Engineer: The target is a bacterial aspartyl protease: MGLFQKKVKVSNSKNPDRFFEGEFWVDTGALYSFIPENELQKIVVMPTSKRNLILADGRQDTRLLGFCDFQIEGLEGGIPCPVIFVPKDSLLLLGATALENFGVEVDPIRKILKPILAVIGGFLASHCEAGKMGQEQCE

The starting minibinder is: SEVARRAFDILRRYGWSPSRSVKDFLRENRDAARELARLFEENRKEALRLLKESENEDLREMIFYAFAPRVEQ

The two are predicted to dock like this:
């Protein structure tokens, strides 16, 4: 799958003037988004729970989880997303839960995020995507 | 780059071939993943440069998955 980044503005939900912007690696293999703890500390985001991680070498590690508002380049709106607190200098990762919250899927060939049609009026939206692997019926 | 050459040498020592996904191979070969992580941490500045700038997708994946932990299901 082609690796690419998206610019994301991350803000404290309770105080939107506390924010940072960063280039996030899009990673559908990560359930949650990852943000270095020093950046989260700067915007005063507090953890609310814990999650277990499996490191690249197979070791386990426990990290803190919190929530921030995300604004992703080219997409409308700020949406709260879960984030894992990771050590300083770690990669910024944009995980599956954030992608689902924005109603987007990854096009790894074109290296873009593309919208999935939303549910309107109580019926489920069809995913509009032709000719792609794993595509849903387009409405 | 010398870091890139050493990274591929590690993969090949553990039996990787270009037909295999780096991601899946490293998930199955923890010792290889550990060696790569050590290499990239010892050369972090160059590794991060390669992650952003290299045209070799296998190399970029090696570096990305060395630095990007996974949440246990």
């Amino acid at each position: 799958m082609g690796l690419f980044q998206k610019k994301v503005k991350v803000s404290n939900s309770k105080n939107p003037d506390r924010f940072f912007e960063g280039e996030f690696w899009v990673d559908t293999g990560a359930l949650y988004s990852f943000i270095p703890e020093n950046e989260l500390q700067k915007i005063v985001v507090m953890p609310t729970s814990k999650r277990n991680l499996i490191l690249a070498d197979g070791r386990q590690d426990t990290r803190l989880l919190g929530f921030c508002d995300f604004q992703i380049e080219g997409l409308e709106g700020g949406i709260p997303c879960p984030v894992i607190f990771v050590p300083k200098d770690s990669l910024l990762l944009l995980g599956a839960t954030a992608l689902e919250n924005f109603g987007v899927e990854v096009d790894p060939i074109r290296k873009i995020l593309k919208p999935i049609l939303a549910v309107i009026g109580g019926f489920l939206a069809s995913h509009c995507e032709a000719g792609k692997m794993g595509q849903e019926q387009c409405e | 780059s010398e870091v890139a050459r050493r990274a591929f040498d590690i993969l090949r020592r553990y039996g990787w071939s270009p037909s295999r996904s780096v991601k899946d191979f490293l998930r199955e070969n923890r010792d290889a993943a550990r060696e790569l992580a050590r290499l990239f941490e010892e050369n972090r500045k160059e590794a991060l440069r390669l992650l952003k700038e290299s045209e070799n997708e296998d190399l970029r994946e090696m570096i990305f998955y060395a630095f990007a932990p996974r949440v246990e299901q």

What does the site look like?

Analyst: Binder helix 3 meets target D57, while helices 4 and 5 cover target L3, W25, L91 and L93. A loop then leads into a strand running beside target L53 and I54. All structures and binding effects here are computed predictions, not experimental findings.

Engineer: Taking the starting design as the baseline, what's the predicted binding outcome of A33->V, R34->N and R70->L?

Analyst: A large reduction, with no reliable placement of the binder. In helix 3, A33 grazes target A56 and R34 rests against target D57. Strand residue R70 forms a salt bridge with target D27, which leucine cannot do, though all three substitutions are suspects.

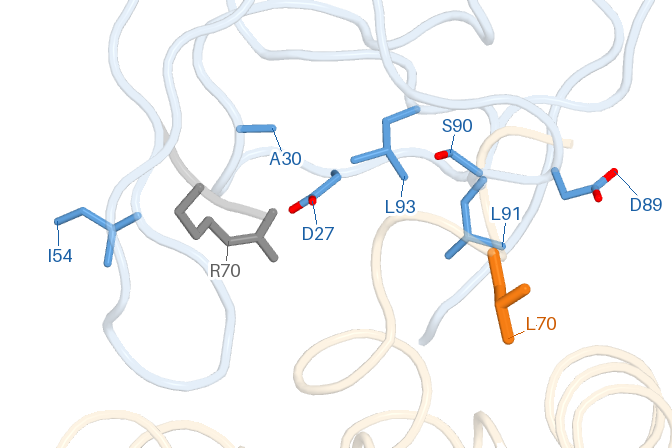
R70->L overlaid on the earlier pose near target D27 and I54, with the old side chain gray, the new one orange and target residues blue. Each close-up shows one of several predicted models, with close polar atoms joined by dashes; the text counts only contacts that most of the models share.

Engineer: Do R30->H, K52->M and R60->Y leave the target bound more firmly in the model?

Analyst: No, far less firmly, and the pose is uncertain. In the baseline, R30 in helix 3 touches target D57, K52 in helix 4 hydrogen-bonds to target Q5, and R60 in helix 5 to target L3's backbone. Removing three positive charges may disrupt this polar rim.

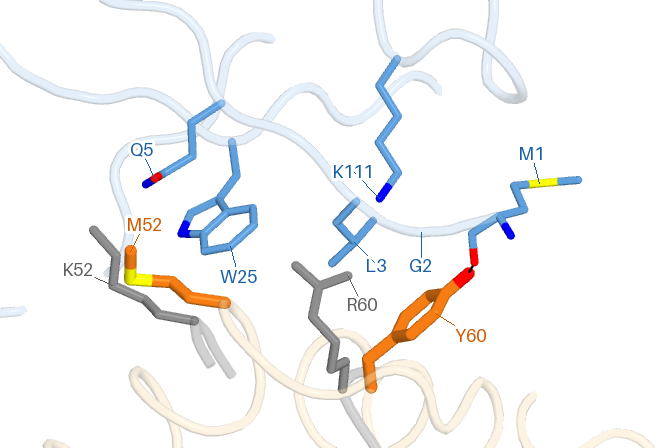
R60->Y and K52->M near target L3, Q5, W25 and K111.

Engineer: Are R30->F, R44->L and P69->V likely to hurt the interaction?

Analyst: Yes, they likely hurt it badly. F30 still meets target D57, and V69 in the loop keeps proline's contacts with target F34 and L55. In helix 4, however, L44 cannot make arginine's hydrogen bond to target D89's backbone. Binder K52 also loses target Q5, and A68 loses target L93, so the damage may be distributed.

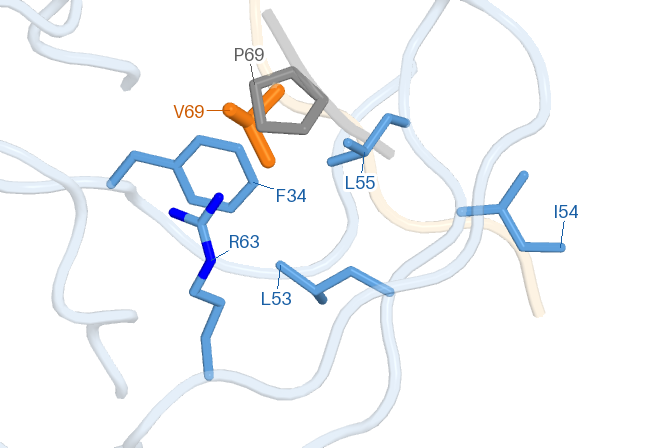
P69->V near target F34 and L55.

Engineer: Identify the predicted impact of L51->Y, F64->D and R70->L.

Analyst: Modelled binding strength decreases sharply, leaving no trustworthy pose. L51 in helix 4 covers target W25 and L91, and F64 in helix 5 sits among target L3, W25, D27, L91 and L93. Aspartate there would bring negative charge into a greasy patch beside another acid, a plausible contributor.

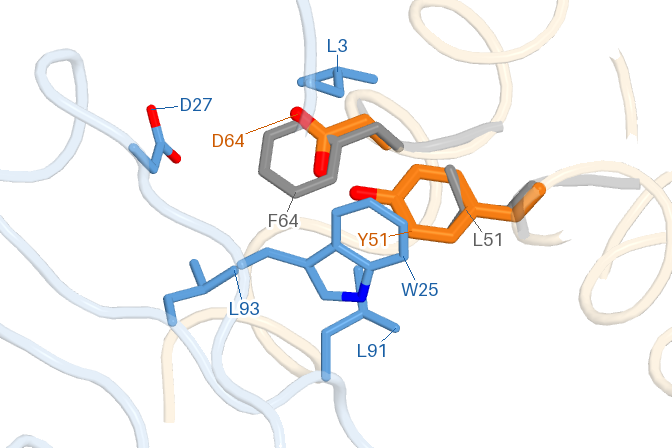
F64->D and L51->Y overlaid on the earlier pose near target W25, D27 and L91.

Engineer: Is the design with A33->D, K52->R and R70->P a predicted downgrade?

Analyst: Yes, a large one, and the binder shifts. D33 finds no lasting partner, and R52 merely brushes target W25. P70 touches target L55 but gives up the salt bridge and the backbone pairing with target I54. Proline lacks an amide hydrogen, which may make it a poor fit for this strand.

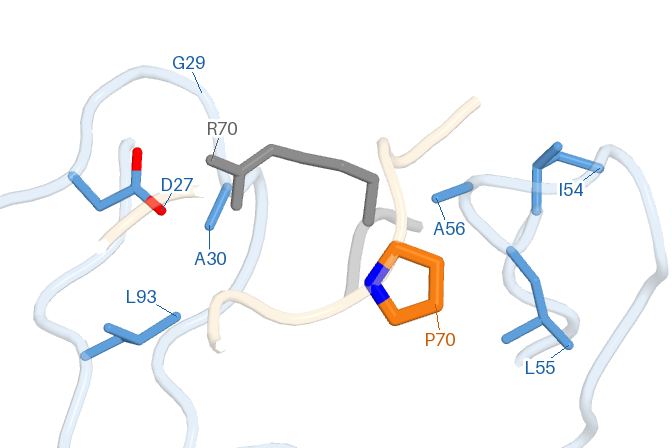
R70->P near target D27, I54 and L55.

Engineer: Could R34->E, K52->A and F64->Y cost the binder some grip?

Analyst: Yes, the predicted grip loosens. Y64 keeps phenylalanine's contacts and adds a hydrogen bond to target D27, but E34 and A52 disengage. Target D57 may repel the glutamate, and alanine is probably too short to reach target Q5 or W25.

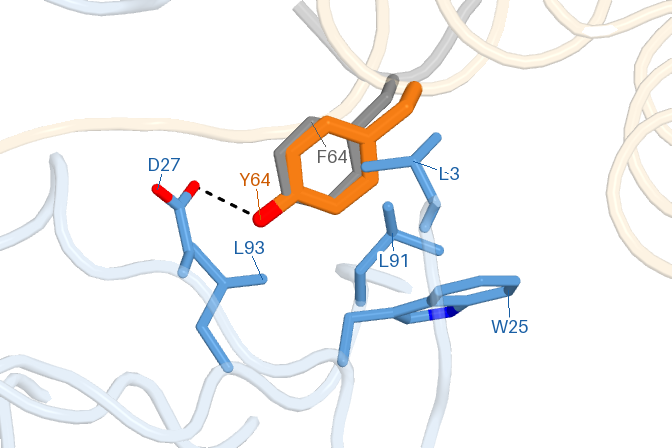
F64->Y near target L3, W25 and D27.

Engineer: What's the expected outcome of L51->F, F67->L and V71->E?

Analyst: A large reduction, without a dependable pose. L51 and helix 5's F67 both contact target L91, while strand residue V71 nestles against target Y32, F34 and L53. Glutamate probably suits those nonpolar neighbours poorly, though its effect isn't isolated.

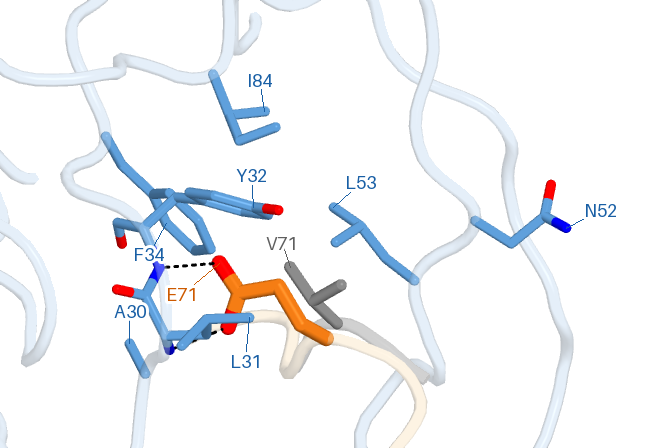
V71->E near target Y32, F34 and L53.

Engineer: Do A33->K, E61->R and F64->H give a firmer predicted hold than the baseline?

Analyst: No, a far weaker one, with the binder's position unresolved. A33 and helix 5's E61 have only glancing contacts, the latter with target M1 and L3. The more polar histidine may serve F64's hydrophobic patch badly, and the added positive charges could also matter.

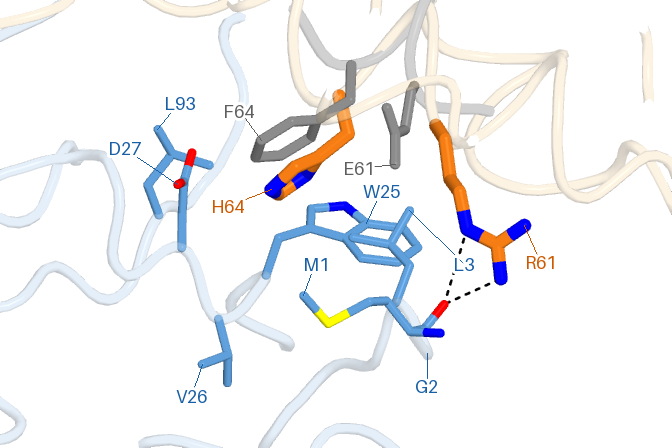
F64->H and E61->R near target M1, L3 and W25.

Engineer: Are R34->K, F67->W and P69->L likely to harm binding?

Analyst: Yes, they likely do. K34 lets go of target D57, W67 stays on target L91, and L69 moves from target F34 and L55 to A56. The pose shifts, perhaps to fit the bulkier side chains, and R70 loses its salt bridge.

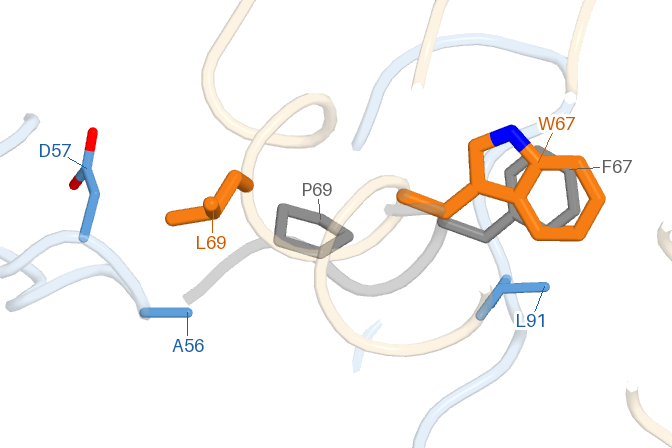
P69->L and F67->W near target A56, D57 and L91, with the old binder overlaid on the new pose.

Engineer: How do L51->I, E61->S and Y65->F affect binding strength?

Analyst: It is predicted to decrease. I51 keeps target W25 but loses L91, suggesting that side-chain shape matters here. In helix 5, S61 and F65 remain marginal contacts, while R60 loses its hydrogen bond to target L3.

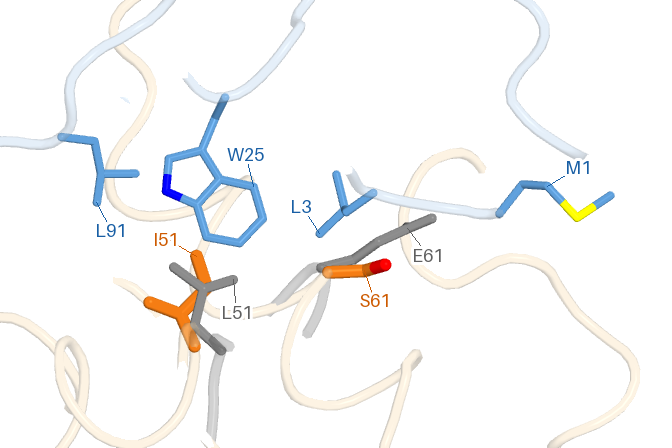
L51->I and E61->S near target L3, W25 and L91.

Engineer: Should L51->A, F67->M and V71->I count as a downgrade?

Analyst: Yes, a severe one in the model, which settles on no convincing pose. Shrinking L51 and replacing F67's ring could uncover target L91, while isoleucine may crowd V71's spot by target F34. Staying hydrophobic is apparently not enough.

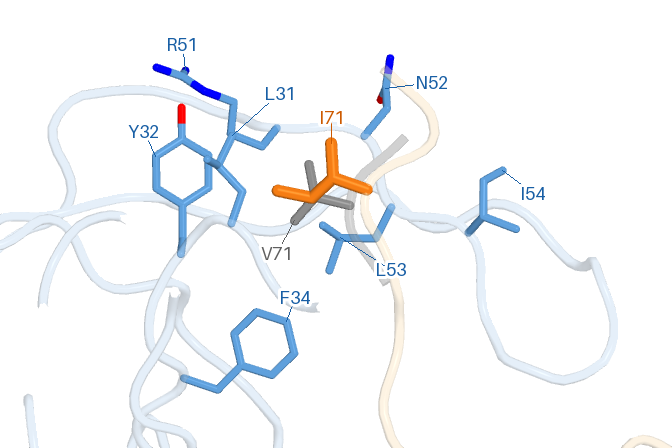
V71->I near target Y32, F34 and L53.

Engineer: Could K23->R, R70->Y and E72->I weaken the grip?

Analyst: No, the predicted grip tightens, and all three substitutions enter the baseline. Y70 trades the salt bridge for contact with target F34, L53 and L55, plus hydrogen bonds to target D61 and R63. Strand residue 72 moves from target I54 to L31, F34 and L53, while R23 in helix 2 has no stable contact. The backbones of P69 and V71 now bond to target A56 and I54. Better hydrophobic coverage and rearranged pairing plausibly explain the gain.

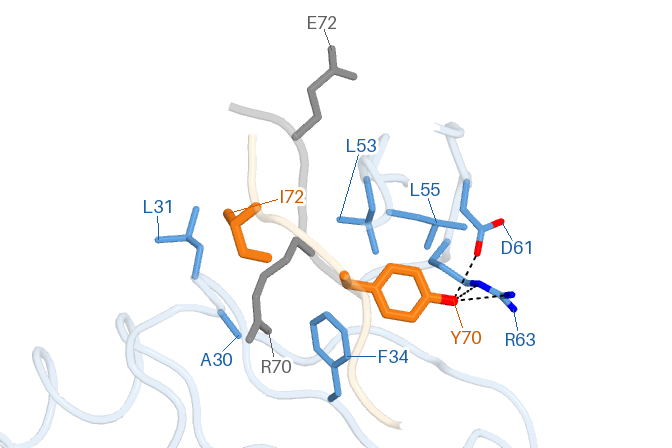
R70->Y and E72->I near target L31, F34, L53, L55, D61 and R63.

Engineer: What's the predicted outcome of R44->K, F64->W and Y70->H?

Analyst: A large reduction. K44 loses the hydrogen bond to target D89, and W64 no longer touches target L93. H70 leaves tyrosine's partners for target A56, and P69's backbone bond disappears. Histidine may be too small and polar to replace tyrosine here.

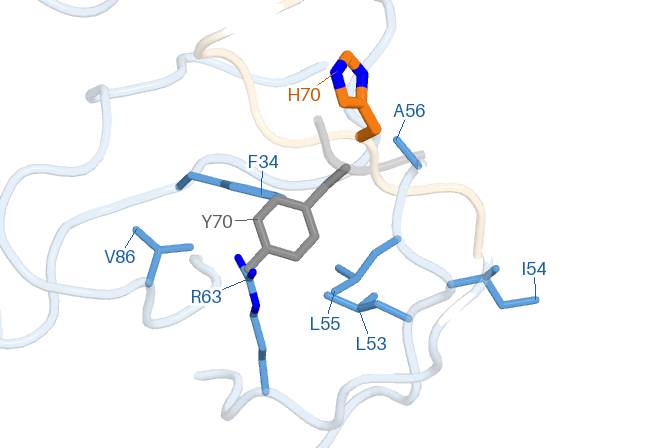
Y70->H near target F34, L55 and A56.

Engineer: Is the target held more firmly with L48->V, R60->W and P69->E?

Analyst: No, far less firmly by prediction, and the pose is doubtful. L48 in helix 4 only skims target L91. Tryptophan removes R60's positive charge near target K111, but probably also its bond to target L3, while E69 could bring an acid near target D57.

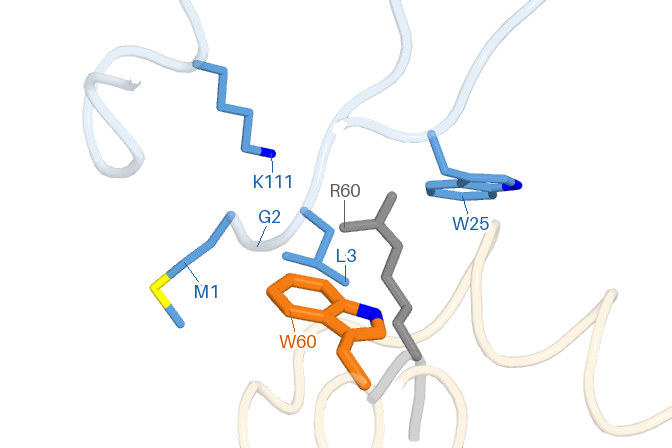
R60->W near target L3 and K111.

Engineer: Would R23->D, L51->F and Y70->L hurt the interaction?

Analyst: Yes, they are expected to hurt it greatly, and no credible pose emerges. Leucine lacks Y70's ring and hydrogen-bonding hydroxyl, and phenylalanine may fit poorly by target W25. R23 has no steady partner in the baseline, so contacts say little about its role.

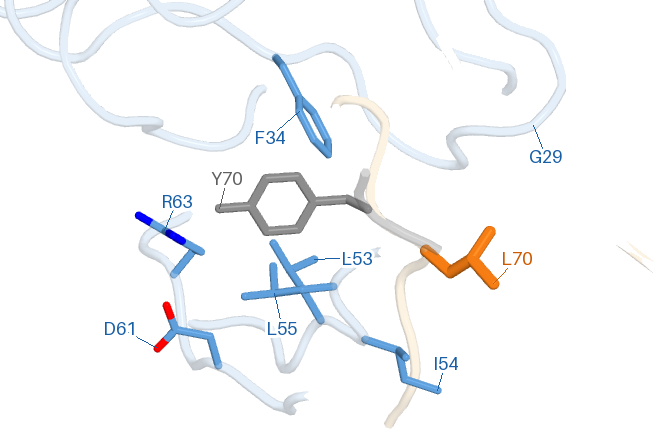
Y70->L near target F34, L53, D61 and R63.

Engineer: Identify the impact of K52->Y, E53->S and Y70->R.

Analyst: Computed binding strength decreases. Y52 turns a faint contact with target W25 into a hydrogen bond, and position 53 in helix 4 stays out of the interface. R70 recovers its salt bridge to target D27, but the backbone bonds from P69 and V71 vanish. That suggests the tyrosine's strand arrangement is preferable.

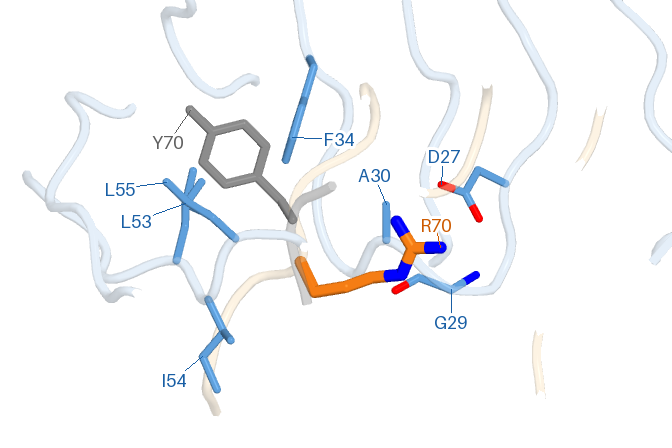
Y70->R near target D27, G29 and I54.

Engineer: Is the design with R30->P, F64->L and P69->G a downgrade?

Analyst: No, a large predicted upgrade, and it becomes the baseline. P30 still touches target D57, whose backbone now bonds to R34 instead of R30. L64 keeps just target L3 and W25, and G69 retains the bond to target A56. A33 settles against target A56 and E57 bonds to target L3's backbone, though Y70 loses target D61 and R63. Smaller side chains and a more flexible loop may let the binder seat better, but no substitution can be credited alone.

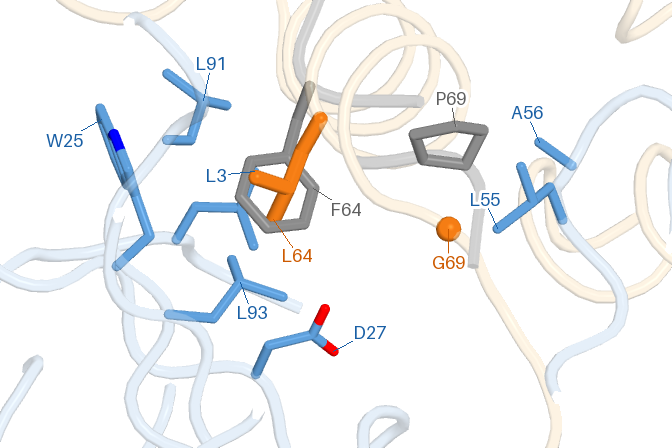
F64->L and P69->G near target L3, W25 and A56.

Engineer: Which design is best overall?

Analyst: That one, with a confidently modelled interface and far better predicted binding than the start. It carries K23->R, R30->P, F64->L, P69->G, R70->Y and E72->I: SEVARRAFDILRRYGWSPSRSVRDFLRENPDAARELARLFEENRKEALRLLKESENEDLREMILYAFAGYVIQ

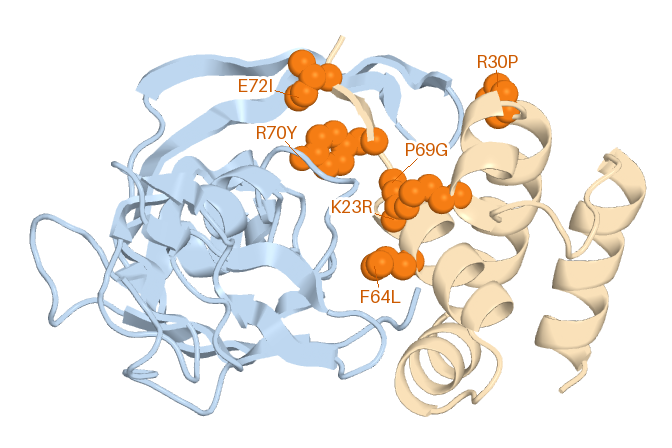
The final complex, with the target pale blue, the binder pale orange and the changed side chains as orange spheres.

Engineer: What does this target want from a binder?

Analyst: The predictions favor moderately sized hydrophobics, L51 and L64, against target W25 and L3, with F67 on target L91. They favor glycine at 69 and a strand whose backbone pairs with the target through V71 and Q73, while aromatic Y70 and aliphatic I72 cover the surface around target L31, Y32, F34 and L53.

Around the rim, they favor arginines at 34, 44 and 60 bonding to the target's backbone, with final salt bridges from R23 to target D27 and E57 to target K111. They disfavor designs with acids at 64, 69 or 71, a replaced L51, or leucine, proline or histidine at 70. Because substitutions always come in groups, these single-position preferences remain inferences.